The starting design is a 123-residue nanobody directed at a DUF4440 domain-containing protein from Actinomycetota. All structures here are computed models of the complex, and all binding outcomes are predictions drawn from them, not measurements.

Target sequence: MDATAGIHEGNEKFKRAVREADSATPPSLYTRDGKILPPNADAVSGSDSIADFWESFFELGITEARPVTQEVIPMGEYALEVGEFSVFSKDDLVDRGKIMVLWKKEDGVWKMHRDTWNSSVPLPEP

Starting nanobody: QVQLQESGGGLVQPGGSLRLSCAASGDTYFLSIVGWYRQAPGHQRELVAVKRVFYGEYYTESVKGRFTISRDNARKMVYLQMNSLKPEDTAVYYCNAIRLSEDDGEIEEYDYWGQGTQVTVSS

The two are predicted to dock like this:
Amino acid sequence: MDATAGIHEGNEKFKRAVREADSATPPSLYTRDGKILPPNADAVSGSDSIADFWESFFELGITEARPVTQEVIPMGEYALEVGEFSVFSKDDLVDRGKIMVLWKKEDGVWKMHRDTWNSSVPLPEP
Amino acid sequence: QVQLQESGGGLVQPGGSLRLSCAASGDTYFLSIVGWYRQAPGHQRELVAVKRVFYGEYYTESVKGRFTISRDNARKMVYLQMNSLKPEDTAVYYCNAIRLSEDDGEIEEYDYWGQGTQVTVSS
């Protein structure tokens, strides 16, 4: 499976996990040594910690995530995805921003190796 | 329309603690950014703390390490835990929340403000 198709499949699995508030599946979408690199927080690694991260995400009331891939740069067993995201609580927009995700082909399956994003919504002025 | 109502203010001795609460009611919008501002007599309103959904908190320098903002989205509540209070913290504290929406590809922001709660730290 080429990188673009593999990234699409992975993103569809992630979108379903968010819709279902499923914190058990997301660790399998990452490589064995994959990391979540959230803004303003320490990196998250390890299956249990990744599950806990996404569980806390769902507990915030988020019910939908919409990653939109804009660019895929294949680099052999790696691929860099650049794109945008929107996240919702029911019909309410919660945040919108940019993603840059390093994917890695692991055991024939494209998985997230380094998962990072940041908001495009400015902070309130002091 | 969203209404914000603060509570938990009062008179406290220096070094003491207070916990402010802010209840959101009315329309069921998700509030993407929540914050606390304060205004002392003769001063402009200033930002105290702000919290996004996914990101850490921001605090004005004078309250770092002493104040903690938090939220409970299920209960529609925002909190400000204020520890080690100083006379300089005396002010009316306002809850603020921002809702996001999208109109024709553009992000729109809607601000909501509470009426304020008085915090007085005796000198």
């Amino acid at each position: 499976m080429d990188a673009t198709a593999g990234i699409h499949e992975g993103n569809e699995k992630f979108k379903r996990a968010v819709r279902e508030a499923d914190s058990a599946t997301p660790p399998s979408l990452y490589t064995r040594d994959g990391k979540i690199l959230p803004p303003n927080a320490d990196a998250v690694s390890g299956s249990d910690s990744i599950a806990d991260f996404w569980e806390s995400f769902f507990e915030l009331g988020i019910t939908e995530a919409r990653p939109v891939t804009q660019e895929v740069i294949p680099m052999g067993e790696y691929a860099l995805e650049v794109g945008e995201f929107s996240v919702f609580s029911k019909d309410d927009l919660v945040d919108r921003g940019k993603i840059m995700v390093l994917w890695k082909k692991e055991d024939g399956v494209w998985k997230m190796h380094r998962d990072t994003w940041n908001s495009s919504v400015p902070l309130p002025e002091p | 329309q969203v209404q914000l109502q603060e509570s938990g203010g009062g008179l406290v001795q220096p070094g003491g603690s207070l916990r402010l609460s802010c209840a959101a009611s009315g329309d069921t919008y998700f509030l993407s950014i929540v914050g606390w501002y304060r205004q002392a007599p003769g001063h402009q309103r200033e930002l105290v703390a702000v919290k996004r959904v996914f990101y850490g908190e921001y605090y004005t320098e004078s309250v770092k390490g002493r104040f903690t903002i938090s939220r409970d989205n299920a209960r529609k509540m925002v909190y400000l835990q204020m520890n080690s209070l100083k006379p300089e913290d005396t002010a009316v504290y306002y809850c603020n929340a921002i809702r996001l929406s999208e109109d024709d590809g553009e992000i729109e922001e809607y601000d909501y403000w509470g009426q304020g709660t008085q915090v007085t730290v005796s000198s």

Numbering runs sequentially along each chain, not by an antibody scheme. CDR1 and CDR3 gather around the target strand from D92 to R96. In CDR2, F54 sits in a hydrophobic patch formed by target F57, L60, I62, V87 and V94, while binder R52 and Y55 reach toward target S119. Binder I33, L47 and V50 rest against the target's proline-rich tail. This design is the first baseline.

Design 1 is L100M, in CDR3. Should this mutation be made, recognition of the target is predicted to continue largely unaltered. Methionine covers target L93 and V121 as leucine does, and its backbone hydrogen-bonds to that of L93. Elsewhere, binder E102 gains a salt bridge to target R66 while binder S32 and N73 lose hydrogen bonds, apparently an even trade. The baseline keeps leucine.

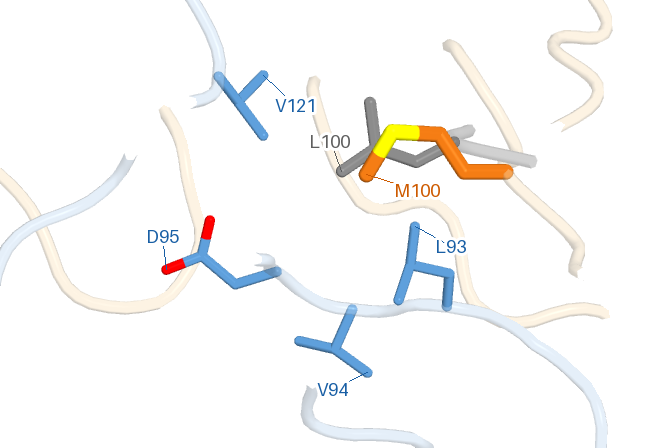
L100M beside target L93, V94, D95 and V121, with the old side chain gray, the new one orange and target residues blue. Only one of the repeated predictions is pictured each time, with dashes for its possible hydrogen bonds; the discussion ignores those that don't recur across predictions.

Design 2 is G105Q, also in CDR3. The expected effect is that binding gets neither stronger nor weaker. This position hydrogen-bonds to target R96 through its backbone, which glutamine can do as well as glycine. The added side chain finds no partner, and the mutation is not kept.

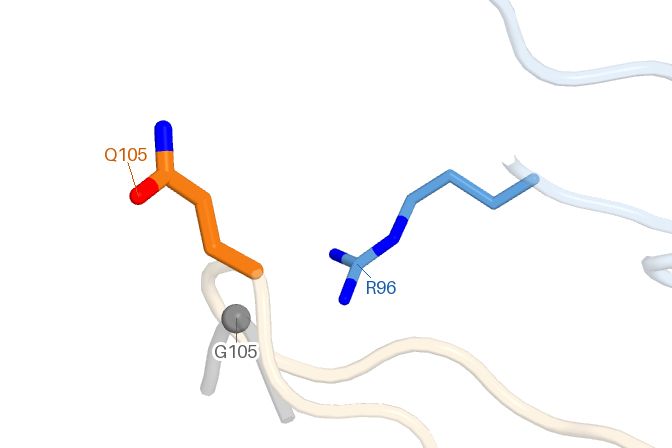
G105Q shown with target R96.

Design 3, the S101A mutant, is predicted to bind the target much as the baseline does. This CDR3 residue only grazes target L93 with or without its hydroxyl, so that group seems to contribute little. Serine stays.

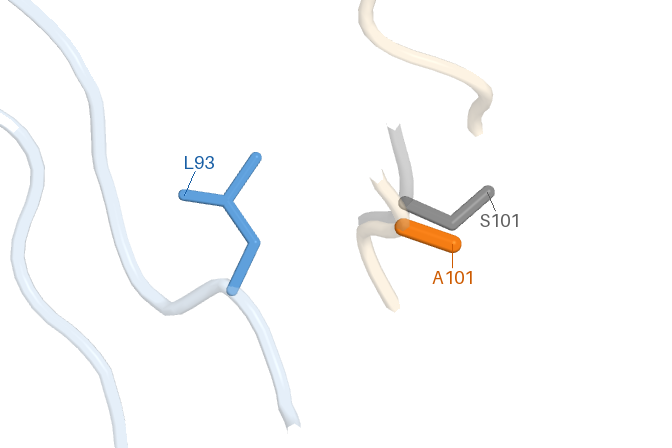
S101A next to target L93.

Design 4, variant S101V, behaves in the model as a binder equivalent to the baseline. The branched, more hydrophobic valine makes the same marginal contact with target L93. Extra nonpolar surface apparently has little to bury against here, and the baseline is unchanged.

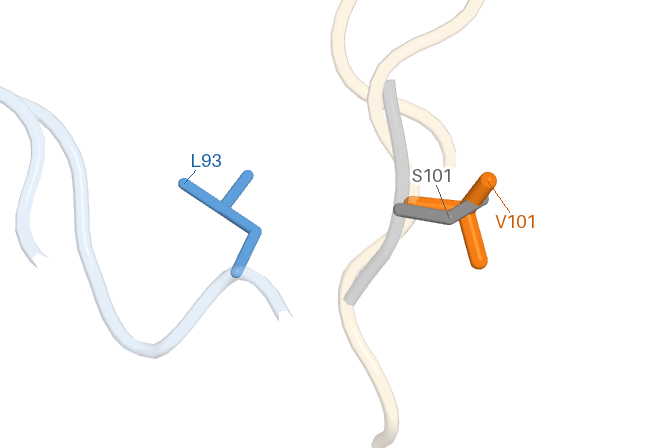
S101V next to target L93.

Design 5 is V53I, in CDR2. After this mutation, the nanobody is expected to bind as before. Valine lies against target L60 and V94, whereas isoleucine keeps only L60. A slightly larger aliphatic group seems tolerated at this edge of the hydrophobic patch, but it brings no advantage, and valine stays.

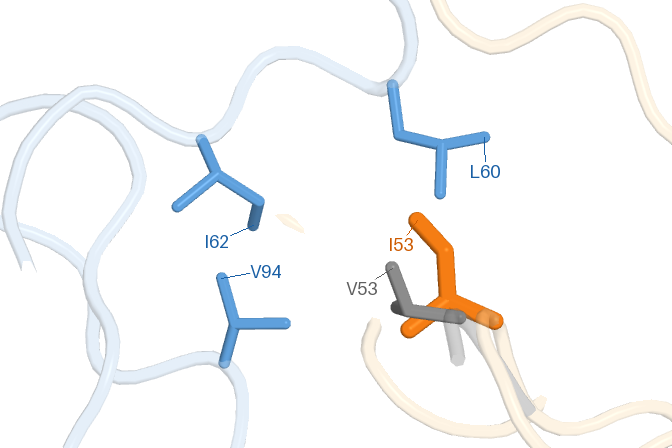
V53I among target L60, I62 and V94.

Design 6 is F30H, in CDR1. With this change, recognition is expected to deteriorate. Phenylalanine spreads across target S89, D92 and V94, with a backbone hydrogen bond to D92. Histidine retains only packing against D92, and contacts along the target's tail rearrange. The smaller, more polar ring probably covers this surface less well. The mutation is dropped.

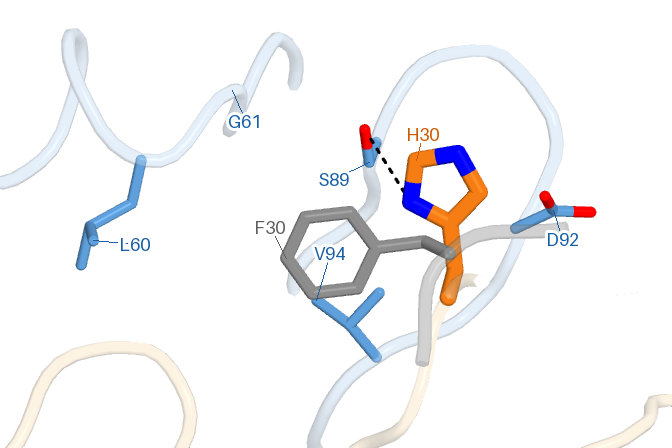
F30H with target S89, D92 and V94 in view.

Design 7 is V53K. Its predicted effect is much weaker binding. Where valine meets target L60 and V94, the lysine variant yields no reliable pose, so there are no new contacts to read. A plausible cause is the cost of placing a long, charged side chain against nonpolar residues. Valine stays.

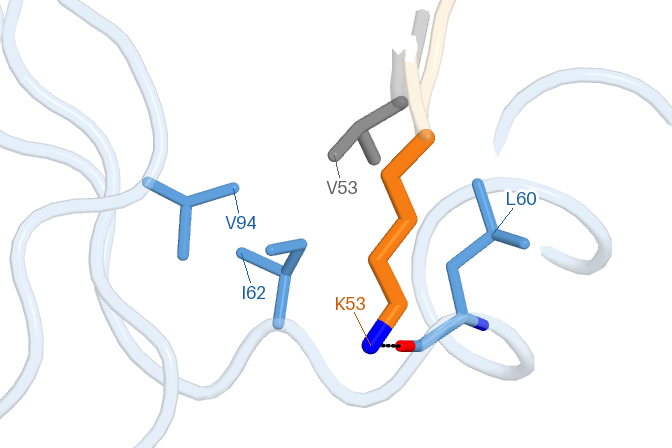
V53K shown with target L60, I62 and V94.

Design 8, the CDR1 mutant Y29D, is expected to bind less avidly than the baseline. Tyrosine only brushes target D92. Aspartate gains a backbone hydrogen bond to it, but also brings like charges close together. That repulsion may outweigh the gains, which include a salt bridge from binder R99 to the same target aspartate. The mutation is not kept.

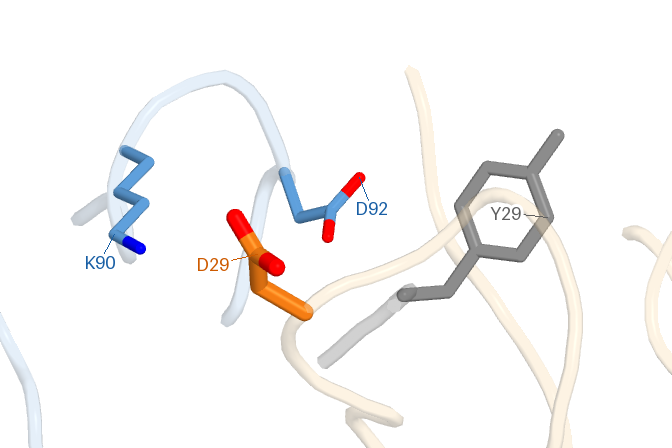
Y29D near target K90 and D92.

Design 9, the CDR2 variant R52H, is modelled as an improved binder. Arginine hydrogen-bonds to target S119 and the V121 backbone, and leans on V121 and L123. Histidine makes only faint contact with target D95 and L123, and binder S32 and V53 lose their packing against target V94. The contacts do not explain the gain, though a compact, mostly neutral residue may cost less to bury. R52H enters the baseline.

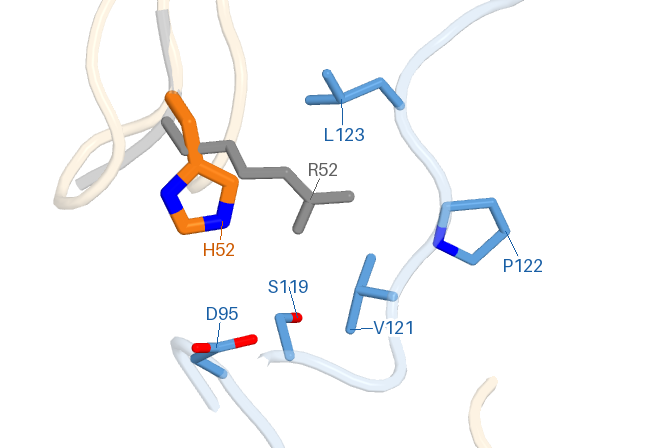
R52H among target D95, S119, V121 and L123.

Design 10 combines F54V and S101N. After these mutations, the nanobody is predicted to bind more loosely. In the baseline, F54 spans target F57, L60, I62, V87, V94 and D95, but valine reaches only F57. Binder N101 stays as peripheral as serine. Lost aromatic bulk is the more plausible cause, although this pair does not separate the effects. Neither mutation is kept.

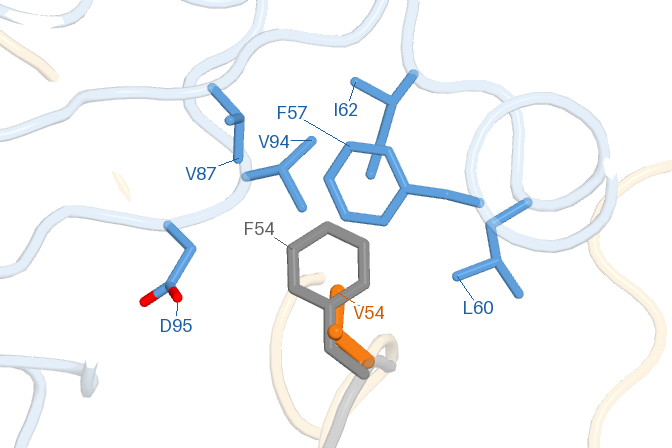
F54V surrounded by target F57, L60, I62, V87, V94 and D95.

Design 11 pairs I33T in CDR1 with Y55F in CDR2. Should both be made, predicted recognition deteriorates sharply. Threonine gives up isoleucine's contact with target P124. Phenylalanine loses tyrosine's hydrogen bonds to target N40, D95 and W117 and settles against target F53 instead. The salt bridge from binder E102 to target R96 also disappears. Either mutation could be responsible, and both are dropped.

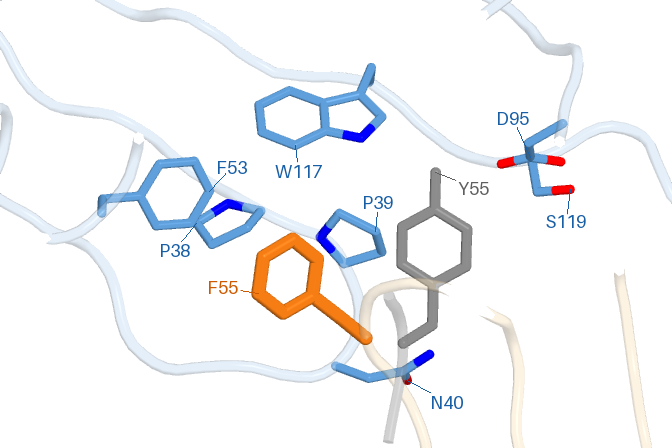
Y55F with target P39, N40, F53, D95, W117 and S119.

Design 12 is V53A. The expected effect is that binding gets weaker. Valine rests on target L60, while alanine scarcely reaches L60 or V94, and contacts along the target's tail shuffle. A methyl group seems too small for a site that accepts valine or isoleucine. The baseline stands.

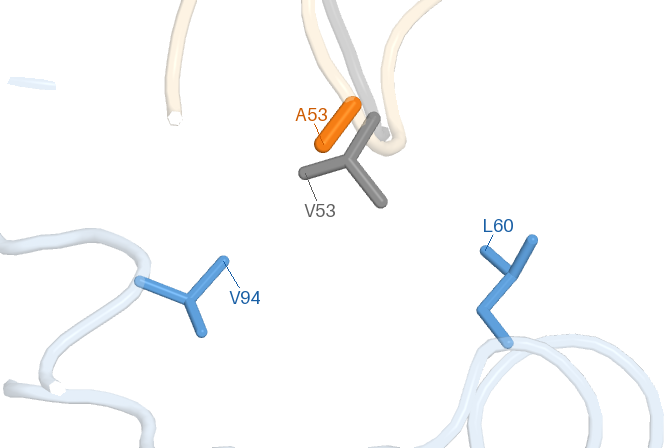
V53A beside target L60 and V94.

Design 13, the Y55D mutant, is expected to bind about as well as the baseline. Aspartate gives up tyrosine's hydrogen bonds and its contact with target P39, bonds to target S119 instead, and sits near the like charge of target D95. Breaking even despite that repulsion suggests that tyrosine is worth less than its contacts imply. The mutation is not carried forward.

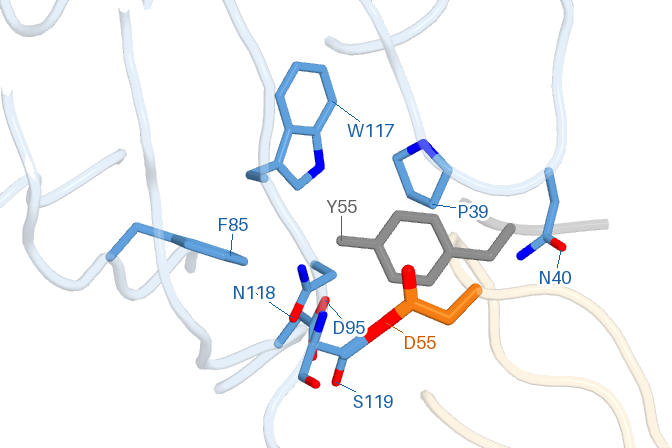
Y55D among target P39, N40, D95, W117 and S119.

Design 14, variant Y55S, is predicted to behave as an improved binder. In place of tyrosine's extensive contacts, serine only skims target N40, S119 and V121. Binder S32 gains contacts with target L93 and V94, and binder L47 with target E125, while binder V53 and F54 lose some packing. Serine may relieve crowding without aspartate's charge penalty, though the contacts alone do not establish this. Y55S joins R52H in the baseline.

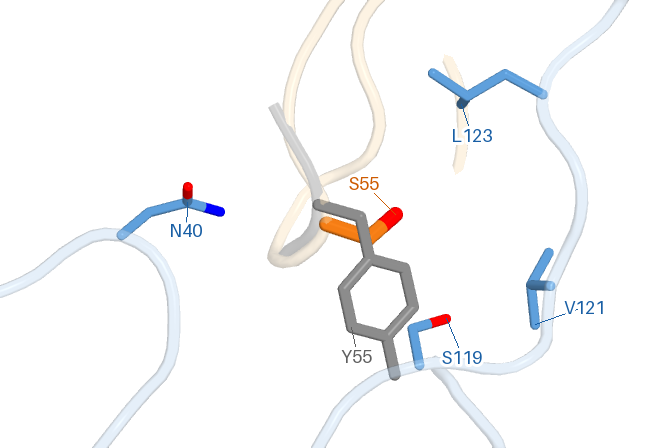
Y55S, with the old binder laid onto the new pose, near target N40, S119, V121 and L123.

Design 15 carries R99Y and L100V in CDR3. After these changes, the nanobody is predicted to bind far more loosely. Arginine's salt bridge to target D92 goes, and tyrosine finds no stable partner. Valine still touches target L93 and V121 but lacks leucine's backbone pairing with L93. The pose shifts, and binder F30 also loses its hold on target D92. The grip on this strand appears disrupted, but neither mutation can be blamed alone. Both are dropped.

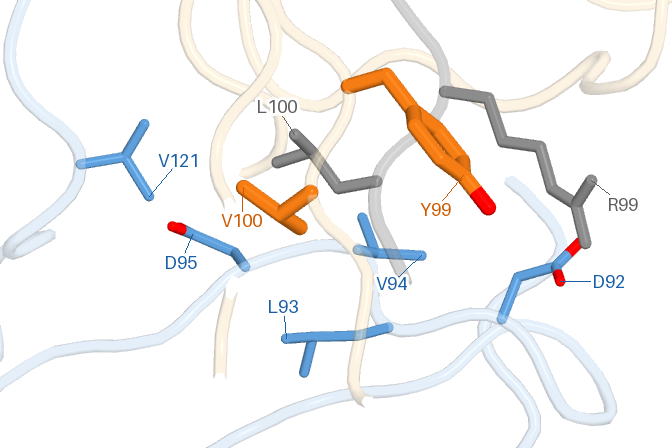
R99Y and L100V along target D92, L93, V94, D95 and V121.

Design 16 repeats V53A on the current baseline. If it is made here, recognition is expected to deteriorate again. Valine now only grazes target V94, and alanine is similarly distant, so local contacts explain little. The cost may be indirect: binder F54 loses a backbone hydrogen bond to target N40, and packing against target F88 and E125 is lost. Valine stays.

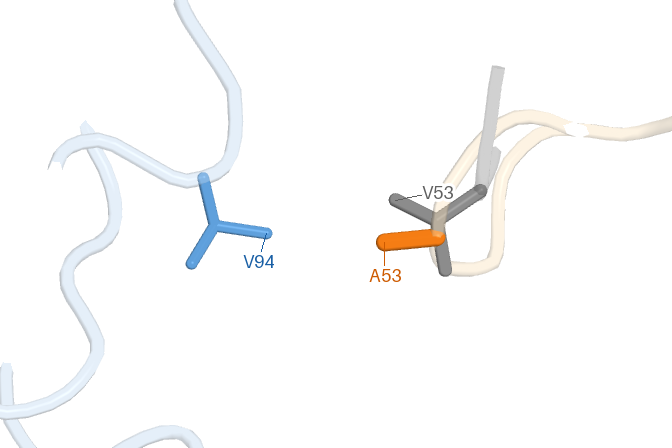
V53A shown with target V94.

Design 17 combines Y29H and S32A in CDR1. The predicted effect is that binding gets stronger. Histidine keeps the packing that tyrosine now makes against target D92 and adds a hydrogen bond, chemistry that suits an acidic neighbour. Alanine gives up serine's hydrogen bonds to the backbone of target L93 and V94 but still lies against V94. Binder F54 also regains target I62. The credit cannot be divided, and both mutations enter the baseline.

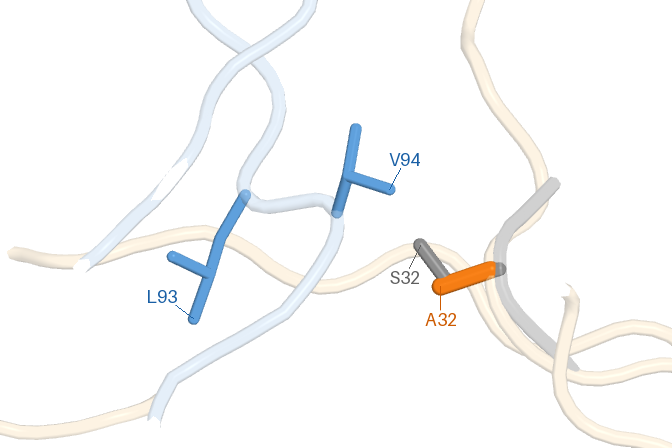
S32A beside target L93 and V94.

Design 18, the S55Y revertant, is expected to bind far less avidly than the baseline. Serine by now hydrogen-bonds to target S119 and, through its backbone, to target N40. Tyrosine trades these for a hydrogen bond to target D95 and packing against P39, D95 and S119, while binder L47, V50 and N73 lose contacts. The large ring may gain its local contacts at the expense of the wider fit. Serine stays.

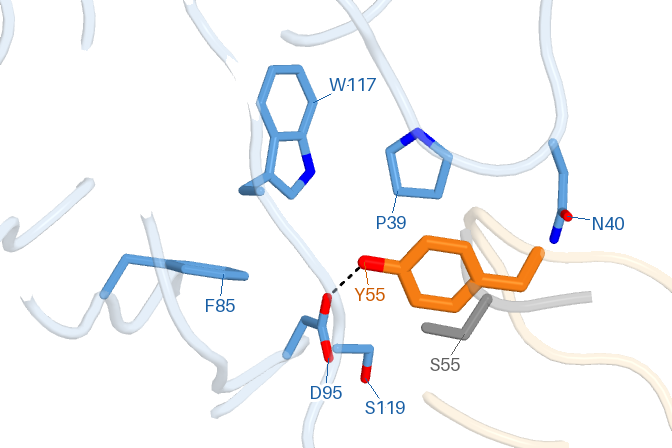
S55Y among target P39, N40, D95, W117 and S119.

The best design overall is design 17, carrying Y29H, S32A, R52H and Y55S. It is predicted to bind far better than the start, and its interface is modelled with confidence.

Final nanobody: QVQLQESGGGLVQPGGSLRLSCAASGDTHFLAIVGWYRQAPGHQRELVAVKHVFSGEYYTESVKGRFTISRDNARKMVYLQMNSLKPEDTAVYYCNAIRLSEDDGEIEEYDYWGQGTQVTVSS

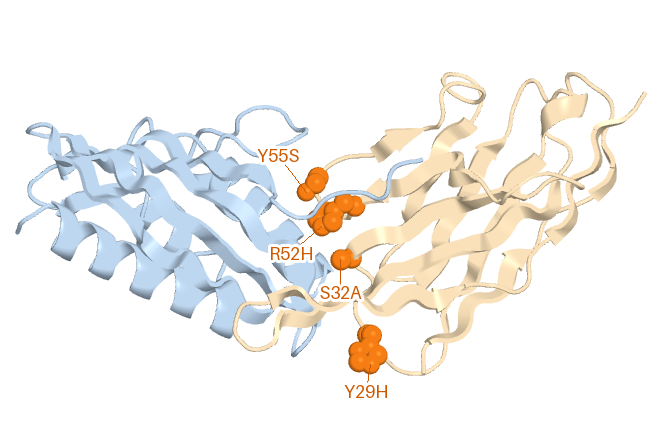
The whole final complex, with the target pale blue, the binder pale orange and side chains that differ from the start as orange spheres.

Against this target, the predictions favor a binder that holds the strand from D92 to R96 and fills the adjacent hydrophobic patch. Target D92 is met by a hydrogen-bonding H29, an aromatic F30 and a positive R99 from the binder. Binder L100 pairs its backbone with target L93, and acidic E102 in the binder complements target R96. The patch is best served by a large aromatic at binder position 54, with a medium aliphatic at 53, while nonpolar binder residues I33, L47 and V50 support the target's tail.

At binder positions 52 and 55, the predictions favor histidine and serine over the larger arginine and tyrosine. In the final model, H52 hydrogen-bonds to the backbone of target V94, and S55 to target N40 and S119. Binder positions 101 and 105 tolerate the single mutations tried but gain nothing. The changes to avoid in the binder are an acid at 29, histidine at 30, lysine or alanine at 53 and a return to tyrosine at 55. Evidence from paired mutations also cautions against shrinking F54, combining I33T with Y55F, or replacing R99 and L100 together.